# Side-chain swaps in a minibinder against a Streptomyces cupin domain

The target was a cupin domain-containing protein from Streptomyces, and the sequence used may represent a single domain. The site lay across a face of its β-strands and the adjoining loops, where a 64-residue minibinder made contact mainly through helices 1 and 3.

Target sequence: MTASADGPAARARRAAGPVRKFGRPLAEGVTLNDLVLPRAIGKDMPFTLNTAVVEAGAELPLHSHPQHEIWVVSTGRGVLVRGEETFPIGEGDVVLFESGIEHHLTNTGADELRLVSVYWGDTC

Starting binder: MTKSEALERLFEFLRLFVQAQDESLGDIDARFKALAKKAKSGEPFSEEDLAQLRKDVRRLFDID

Structure prediction before any mutation:
């Protein structure tokens, strides 16, 4: 019997078929795309990925959650309220949301605002 | 958790995602490793780092 050299990483690579996107409306003018790896890989990942598309003039509503979250802004610009801070964000910005911090994003640009969201921590 | 630790964690998670997909993304994996190292040290990301990150994110997540 030949011992398998497979570890979690090798098995994950073999099972990693195409990433699936499931677009769903979050609010008026805001679409999330849940990024799902094949089930075996997705269960082993210590984080959740989404992309978000915020149409010009739309808002990602104020909310909070126990997970830590980071955004990478890939396209566009907007104004972010994070806790008691308000500041602009744009392409290439990396923004941290610690557990429980409220946040609200408004797309103040003329084009779509797109970002990648990674979050982790307390999950159901 | 500090900002540095959170940023390091981000790029470690992105590397896991990249490694789970395809060996052909090794260049992206290496760049995320470098960004994780900068994040750990507190070194700021250069404009070139951010420009490349935008390209890598668009390529990795199929964003136009």
């Amino acid at each position: 019997m030949t011992a398998s050299a497979d570890g979690p990483a090798a098995r994950a690579r073999r099972a990693a078929g195409p990433v699936r996107k499931f677009g769903r409306p979050l609010a008026e003018g805001v679409t999330l795309n849940d990024l799902v790896l094949p089930r075996a890989i997705g269960k082993d990942m210590p984080f959740t990925l989404n992309t978000a598309v915020v149409e010009a003039g739309a808002e990602l509503p104020l909310h909070s959650h126990p997970q830590h979250e980071i955004w990478v802004v890939s396209t566009g610009r907007g104004v972010l309220v994070r806790g008691e801070e308000t500041f602009p964000i744009g392409e290439g910005d990396v923004v941290l949301f610690e557990s429980g911090i409220e946040h609200h994003l408004t797309n103040t640009g003329a084009d779509e605002l797109r970002l990648v969201s990674v979050y982790w921590g307390d999950t159901c | 958790m500090t900002k540095s630790e959170a940023l390091e964690r981000l790029f470690e998670f992105l590397r896991l995602f990249v490694q789970a997909q395809d060996e052909s993304l090794g260049d992206i994996d290496a760049r995320f490793k470098a960004l994780a190292k900068k994040a750990k040290s507190g070194e700021p990301f250069s404009e070139e780092d951010l420009a490349q990150l935008r390209k890598d994110v668009r390529r990795l997540f199929d964003i136009d």

All structures were computed rather than measured, so every effect on binding is a prediction. Each variant carried one swap in the binder and was compared with the incumbent, the best design up to that point.

## Helix 1 and the C-terminal loop

The swap p.Leu10Lys replaced a helix 1 leucine that packed against target Ile70 and Val118. Predicted affinity after the swap was greatly reduced. No reliable binding pose emerged, probably because a charged amine is costly to bury among aliphatic side chains.

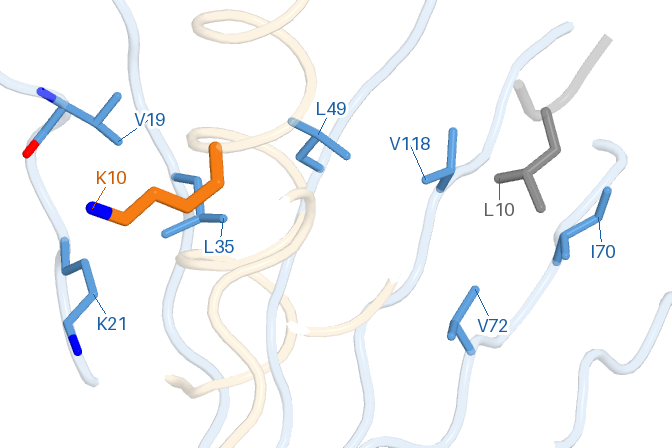
Binder p.Leu10Lys overlaid on the incumbent's pose near target Ile70, Val72 and Val118, with the old side chain gray, the new one orange and target residues blue. Dashes in these pictures mark polar contacts in a single prediction; some don't hold up in repeat predictions, and the text doesn't count them.

In the C-terminal loop, p.Asp62Phe replaced an aspartate that only grazed target Lys21. The model indicated a stronger interface, and the swap was retained. The phenylalanine lay against target Thr51, Ser74, Arg114, Leu115 and Val116, apparently covering a surface that the short, charged aspartate had left unused.

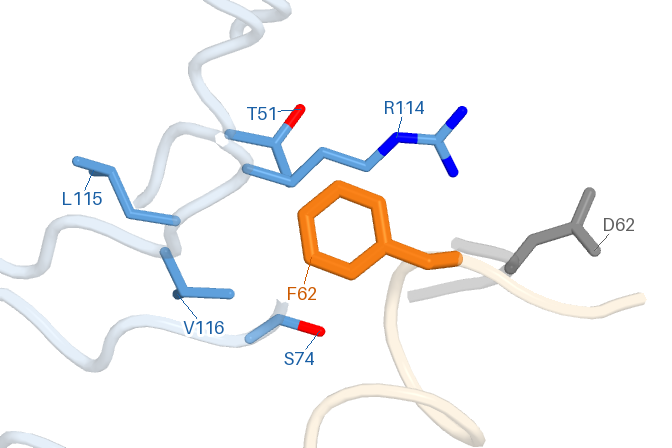
Binder p.Asp62Phe with target Thr51, Ser74, Arg114, Leu115 and Val116.

The swap p.Phe13Ala removed a helix 1 ring that touched target Pro46, Phe47, Val118 and Trp120. Relative to the incumbent, it seemed to favor complex formation in the model, and it was carried forward. Alanine still reached Phe47 and Val118. Binder Ala6, Arg9 and Ala20 gained contacts with target Trp120, Phe47 and Pro38, respectively, while binder Leu10 lost Val118. Removing the bulky ring may have let the helix settle better along its length.

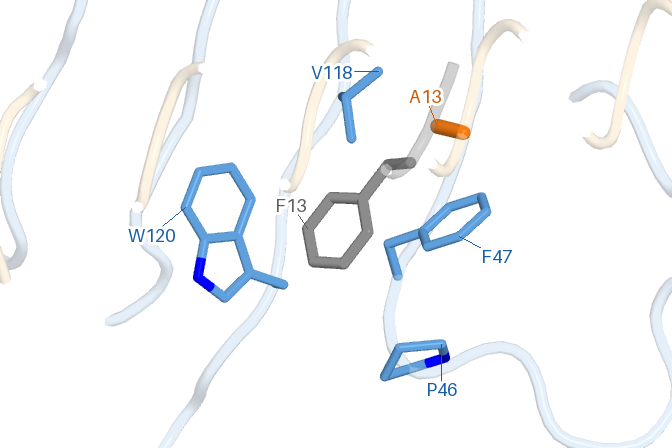
Binder p.Phe13Ala with target Pro46, Phe47, Val118 and Trp120.

The swap p.Phe62Asp restored the original loop residue in place of the ring contacting target Thr51, Ser74 and Arg114 to Val116. With this change, predicted binding weakened sharply. Aspartate made no lasting contact, and binder Leu53 lost target Val72. Binder Arg54 lost Ser74 but gained a hydrogen bond to the target's Glu91 backbone. The result supported Phe62 as an anchor in the Ala13 background too.

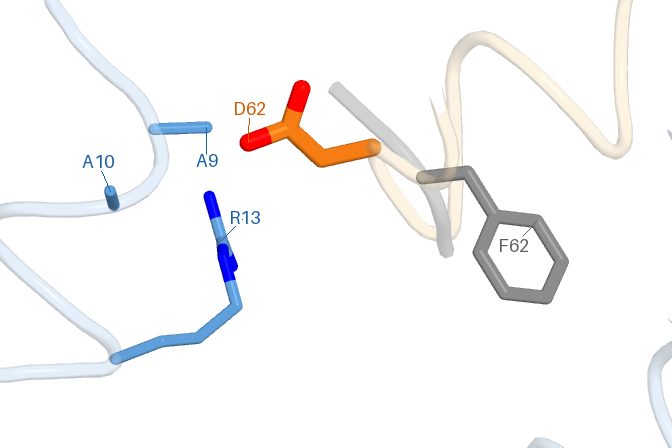
Binder p.Phe62Asp, with the earlier binder overlaid on the variant's pose near target Ala9, Ala10 and Arg13.

In helix 1, p.Leu16Pro replaced a leucine resting on target Ile41, Met45 and Phe47. Computed affinity fell steeply, and the complex could not be placed with confidence. Proline lacks the amide hydrogen needed for helical hydrogen bonding, so it may have distorted the helix as well as removing hydrophobic packing.

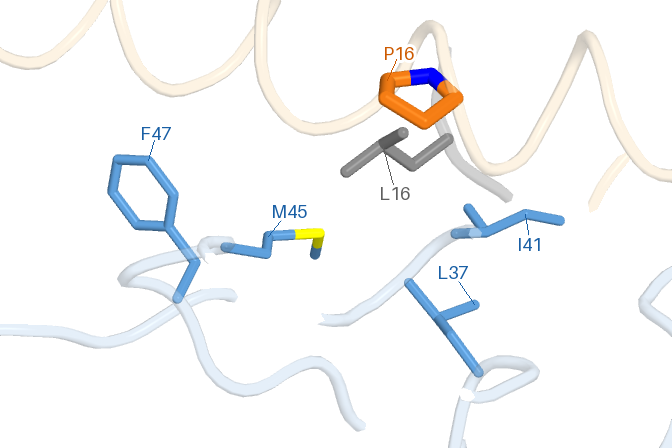
Binder p.Leu16Pro overlaid on the incumbent's pose near target Leu37, Ile41, Met45 and Phe47.

The swap p.Ala6Glu altered a helix 1 position in contact with target Leu96 and Trp120. The model indicated a much weaker interface and gave no dependable pose. Glutamate probably brought both excess bulk and an unpaired charge into a close, nonpolar contact.

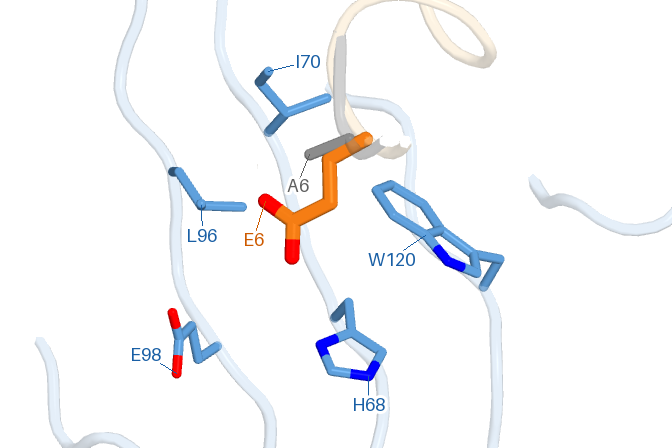
Binder p.Ala6Glu overlaid on the incumbent's pose near target His68, Ile70, Leu96, Glu98 and Trp120.

At the binder's C terminus, p.Asp64Leu replaced a residue with no persistent target contact. Relative to the incumbent, the swap was predicted to disfavor complex formation strongly. No convincing pose was obtained, a result that the contacts did not explain.

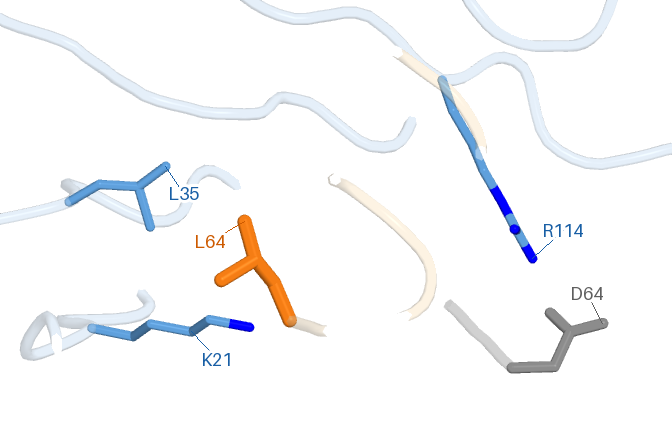
Binder p.Asp64Leu overlaid on the incumbent's pose near target Lys21, Leu35 and Arg114.

## Along the length of helix 1

The swap p.Glu12Asp shortened, by one methylene, a side chain that leaned on target Phe47. With it, modeled binding weakened. Aspartate made no regular contact. Binder Arg9 also lost Phe47 and binder Arg54 lost target Gly92, although binder Ala20 gained target Ile41. Holding a charge closer to the backbone, in a residue that forms helices poorly, may have been the cost.

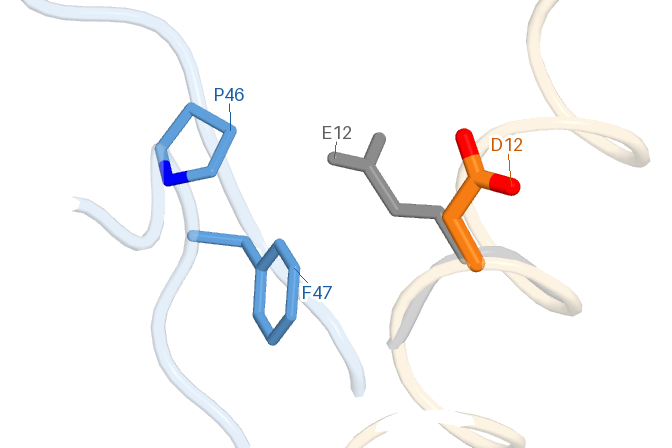
Binder p.Glu12Asp with target Pro46 and Phe47.

The swap p.Gln19Pro replaced a glutamine that lay against target Arg13 and hydrogen-bonded to it through the binder backbone. Predicted affinity was much lower. The pose shifted, and proline held no stable contact. Binder Met1, Arg9 and Ala20 lost target His68, Phe47 and Pro38, while binder Lys3 and Leu10 gained target Leu96 and Val118. Loss of the Arg13 interaction and strain at the helix end could both have contributed.

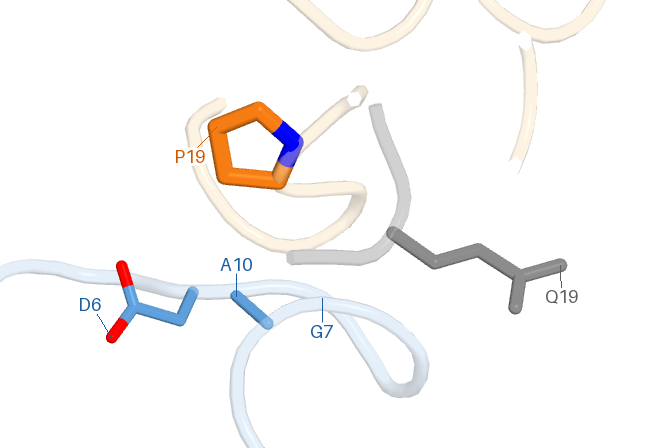
Binder p.Gln19Pro, with the earlier binder overlaid on the variant's pose near target Asp6, Gly7 and Ala10.

The swap p.Leu10Glu put an acid in place of the leucine, which by then packed against target Ile70 and Val72. The model indicated a severely weakened interface, with no trustworthy pose. Since lysine had fared similarly, burial of a charge of either sign was the likely problem.

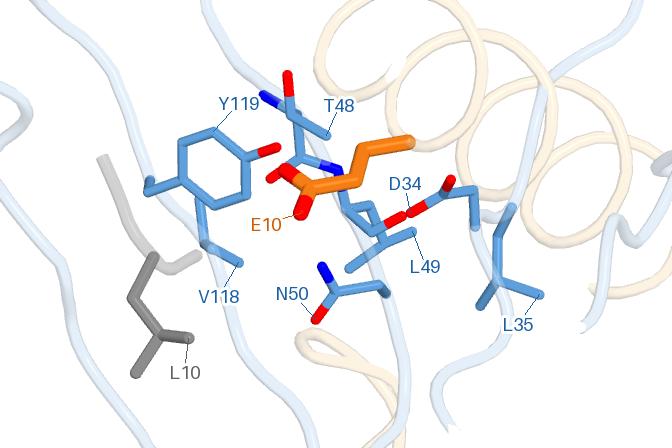
Binder p.Leu10Glu overlaid on the incumbent's pose near target Leu35, Leu49, Val118 and Tyr119.

The swap p.Ala6Val added two methyl groups to the alanine facing target Leu96 and Trp120. Relative to the incumbent, it seemed to disfavor the modeled complex heavily. Valine touched Ile70 and Leu96 but not Trp120. Binder Met1 lost target His68, and the distant binder residues Leu53 and Phe61 lost target Val72 and Leu49. Together with the glutamate variant, this suggested that position 6 had little room, even for a nonpolar group.

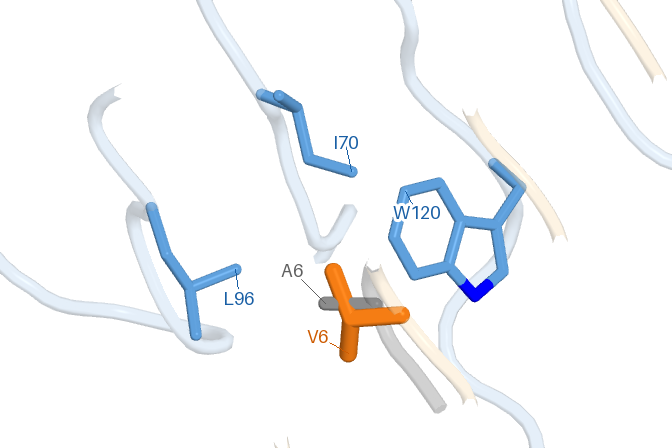
Binder p.Ala6Val with target Ile70, Leu96 and Trp120.

The swap p.Phe17Ile replaced a ring seated among target Val19, Leu35, Leu37 and Leu49. With isoleucine, predicted binding weakened markedly. The new side chain kept the other contacts but missed Leu35, while binder Arg9 lost target Phe47 and binder Leu10 gained target Val118. A shorter, β-branched residue apparently could not fill this hydrophobic patch as the ring had.

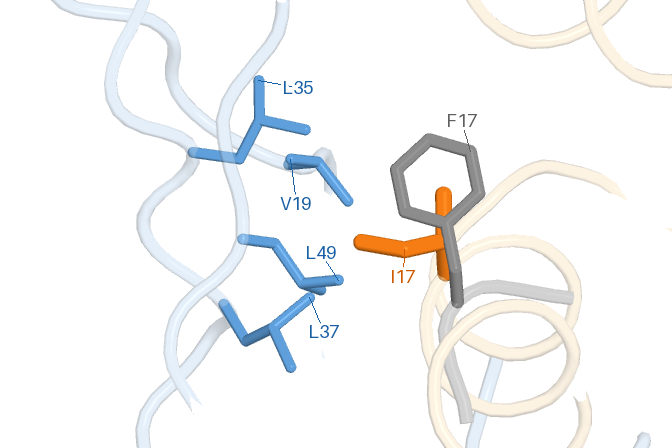
Binder p.Phe17Ile with target Val19, Leu35, Leu37 and Leu49.

The swap p.Gln19Arg placed a positive charge on the binder residue that contacted target Arg13. Computed affinity dropped substantially. The new arginine found no consistent partner, and binder Ala20 lost target Pro38. Repulsion between the arginines was plausible, although the proline variant had also lost the Arg13 contact without adding charge.

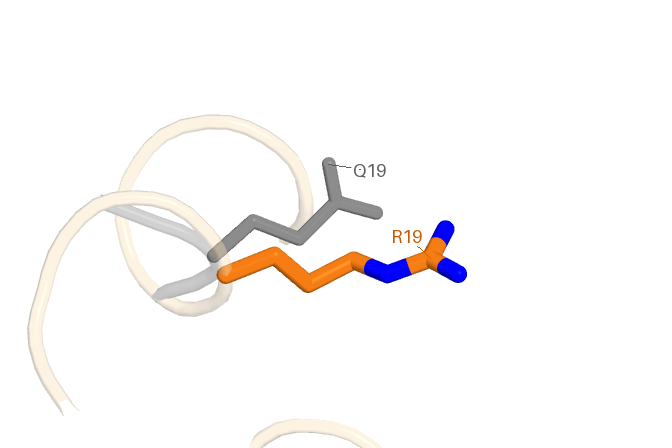
Binder p.Gln19Arg, with the earlier binder overlaid on the variant's pose and no target residue near enough to be drawn.

## Helix 3

The swap p.Arg54Ala truncated an arginine that touched target Ser74, Glu91 and Gly92 and formed a salt bridge with Glu91. The model indicated a stronger interface, and this variant became the incumbent. Alanine kept contact with Ser74 and Glu91. Binder Leu50, Val57 and Gln19 gained target Gly92, Ser74 and Ile41, respectively, and binder Arg58 formed a salt bridge with Glu91 in this design. The smaller residue probably let helix 3 approach more closely, outweighing the loss of its own ion pair.

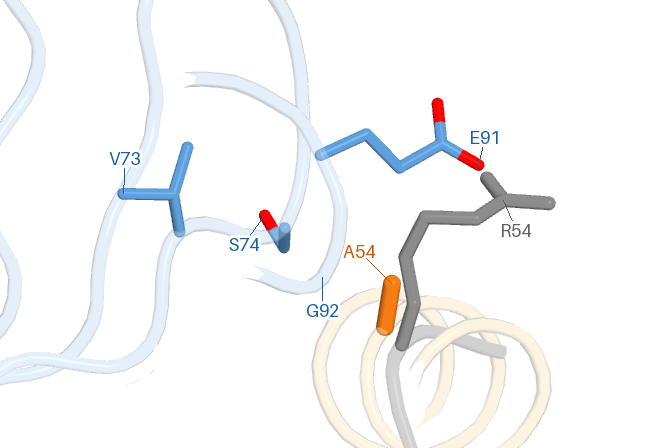
Binder p.Arg54Ala with target Val73, Ser74, Glu91 and Gly92.

The swap p.Leu50Phe enlarged the residue lying over target Gly92. Relative to the incumbent, it seemed to leave predicted complex formation essentially unaffected, and it was not adopted. The ring reached target Val94 as well as Gly92, so the position apparently had room for extra bulk but gained little from it.

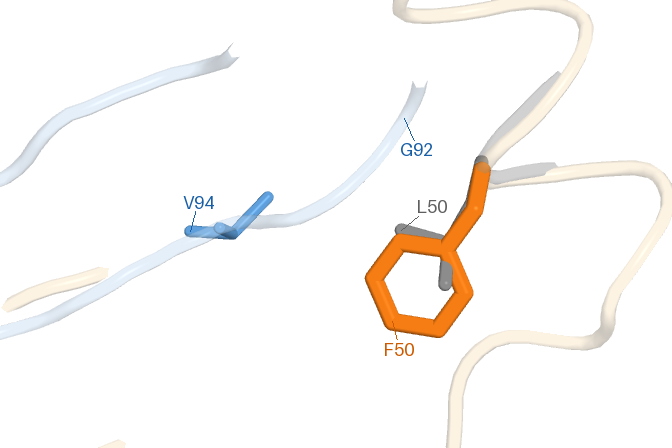
Binder p.Leu50Phe with target Gly92 and Val94.

## The target-facing side of helix 1

The swap p.Glu12Ser put a small, neutral residue in place of the glutamate beside target Phe47. With it, modeled binding held roughly steady, and the incumbent stood. Serine touched target Met45 instead, while binder Arg9 and Ala20 lost target Phe47 and Pro38. Contact between position 12 and Phe47 thus appeared dispensable. Aspartate's earlier penalty may have reflected its short, charged side chain, although the two swaps were made in different backgrounds.

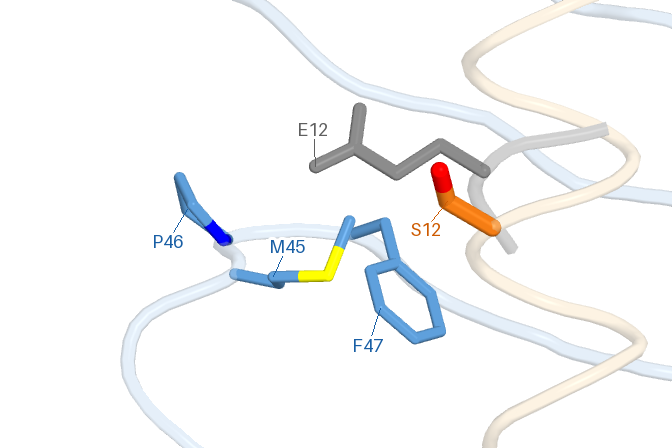
Binder p.Glu12Ser with target Met45, Pro46 and Phe47.

The swap p.Phe17Tyr added a hydroxyl to the ring packed against target Val19, Leu35, Leu37 and Leu49. Predicted affinity was about the same, and phenylalanine was kept. Tyrosine preserved all those contacts, including the one with Leu35 that isoleucine had missed, which suggested that the ring's reach and shape mattered.

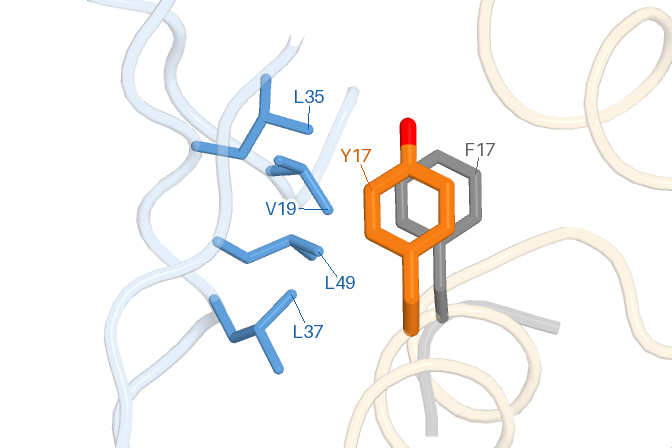
Binder p.Phe17Tyr with target Val19, Leu35, Leu37 and Leu49.

The swap p.Leu10Lys was tested again, now in the Ala13, Ala54 and Phe62 background, where the leucine contacted target Ile70 and Val72. The model indicated a far weaker interface and again produced no reliable pose. Gains elsewhere apparently could not offset a charge at this position.

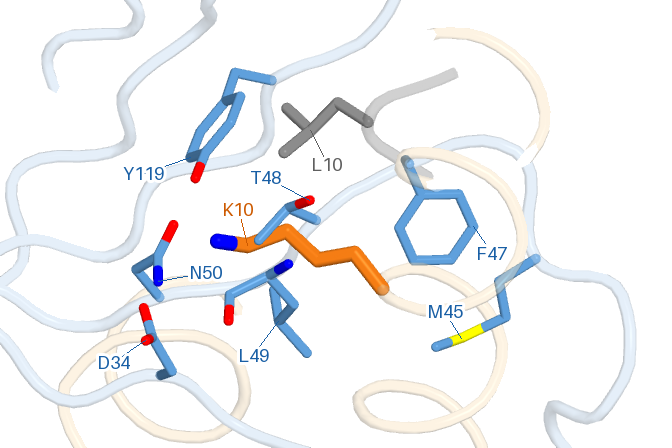
Binder p.Leu10Lys overlaid on the incumbent's pose near target Met45, Phe47, Leu49 and Tyr119.

## The resulting interface

The best design combined p.Phe13Ala, p.Arg54Ala and p.Asp62Phe. It was predicted to bind far better than the starting design, and its interface was modeled with confidence.

Final binder: MTKSEALERLFEALRLFVQAQDESLGDIDARFKALAKKAKSGEPFSEEDLAQLAKDVRRLFFID

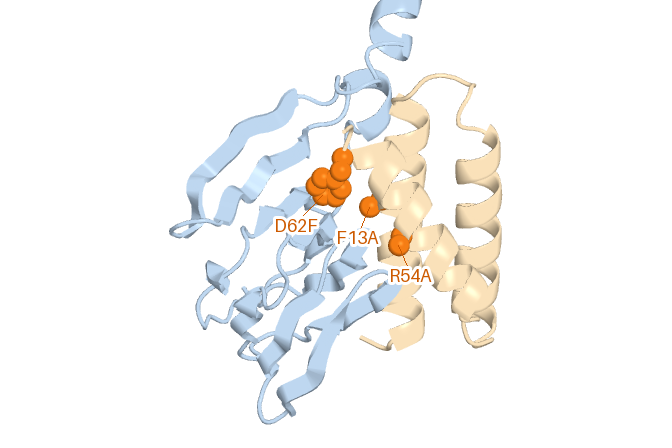
The final complex, with the target pale blue, the binder pale orange and the side chains that differ from the start shown as orange spheres.

The predictions favored a largely hydrophobic binding face with side chains sized to each location. Large nonpolar residues appeared to carry the interface: binder Leu10 on target Ile70 and Val72, Leu16 on Ile41, Met45 and Phe47, an aromatic ring at 17 among Val19, Leu35, Leu37 and Leu49, and Phe62 on the patch around Thr51, Ser74 and Leu115. Binder Val57, Arg58 and Phe61 also contacted the target but were not varied.

Alanine was favored at binder positions 6, 13 and 54, where the helices seemed to need a close approach. Glutamine was the best residue tried at 19, while position 12 tolerated serine and position 50 tolerated phenylalanine. The predictions argued against charge at 10, glutamate or valine at 6, aspartate at 12 or 62, isoleucine at 17, proline at 16 or 19, arginine at 19 and, for reasons that remained unclear, leucine at 64.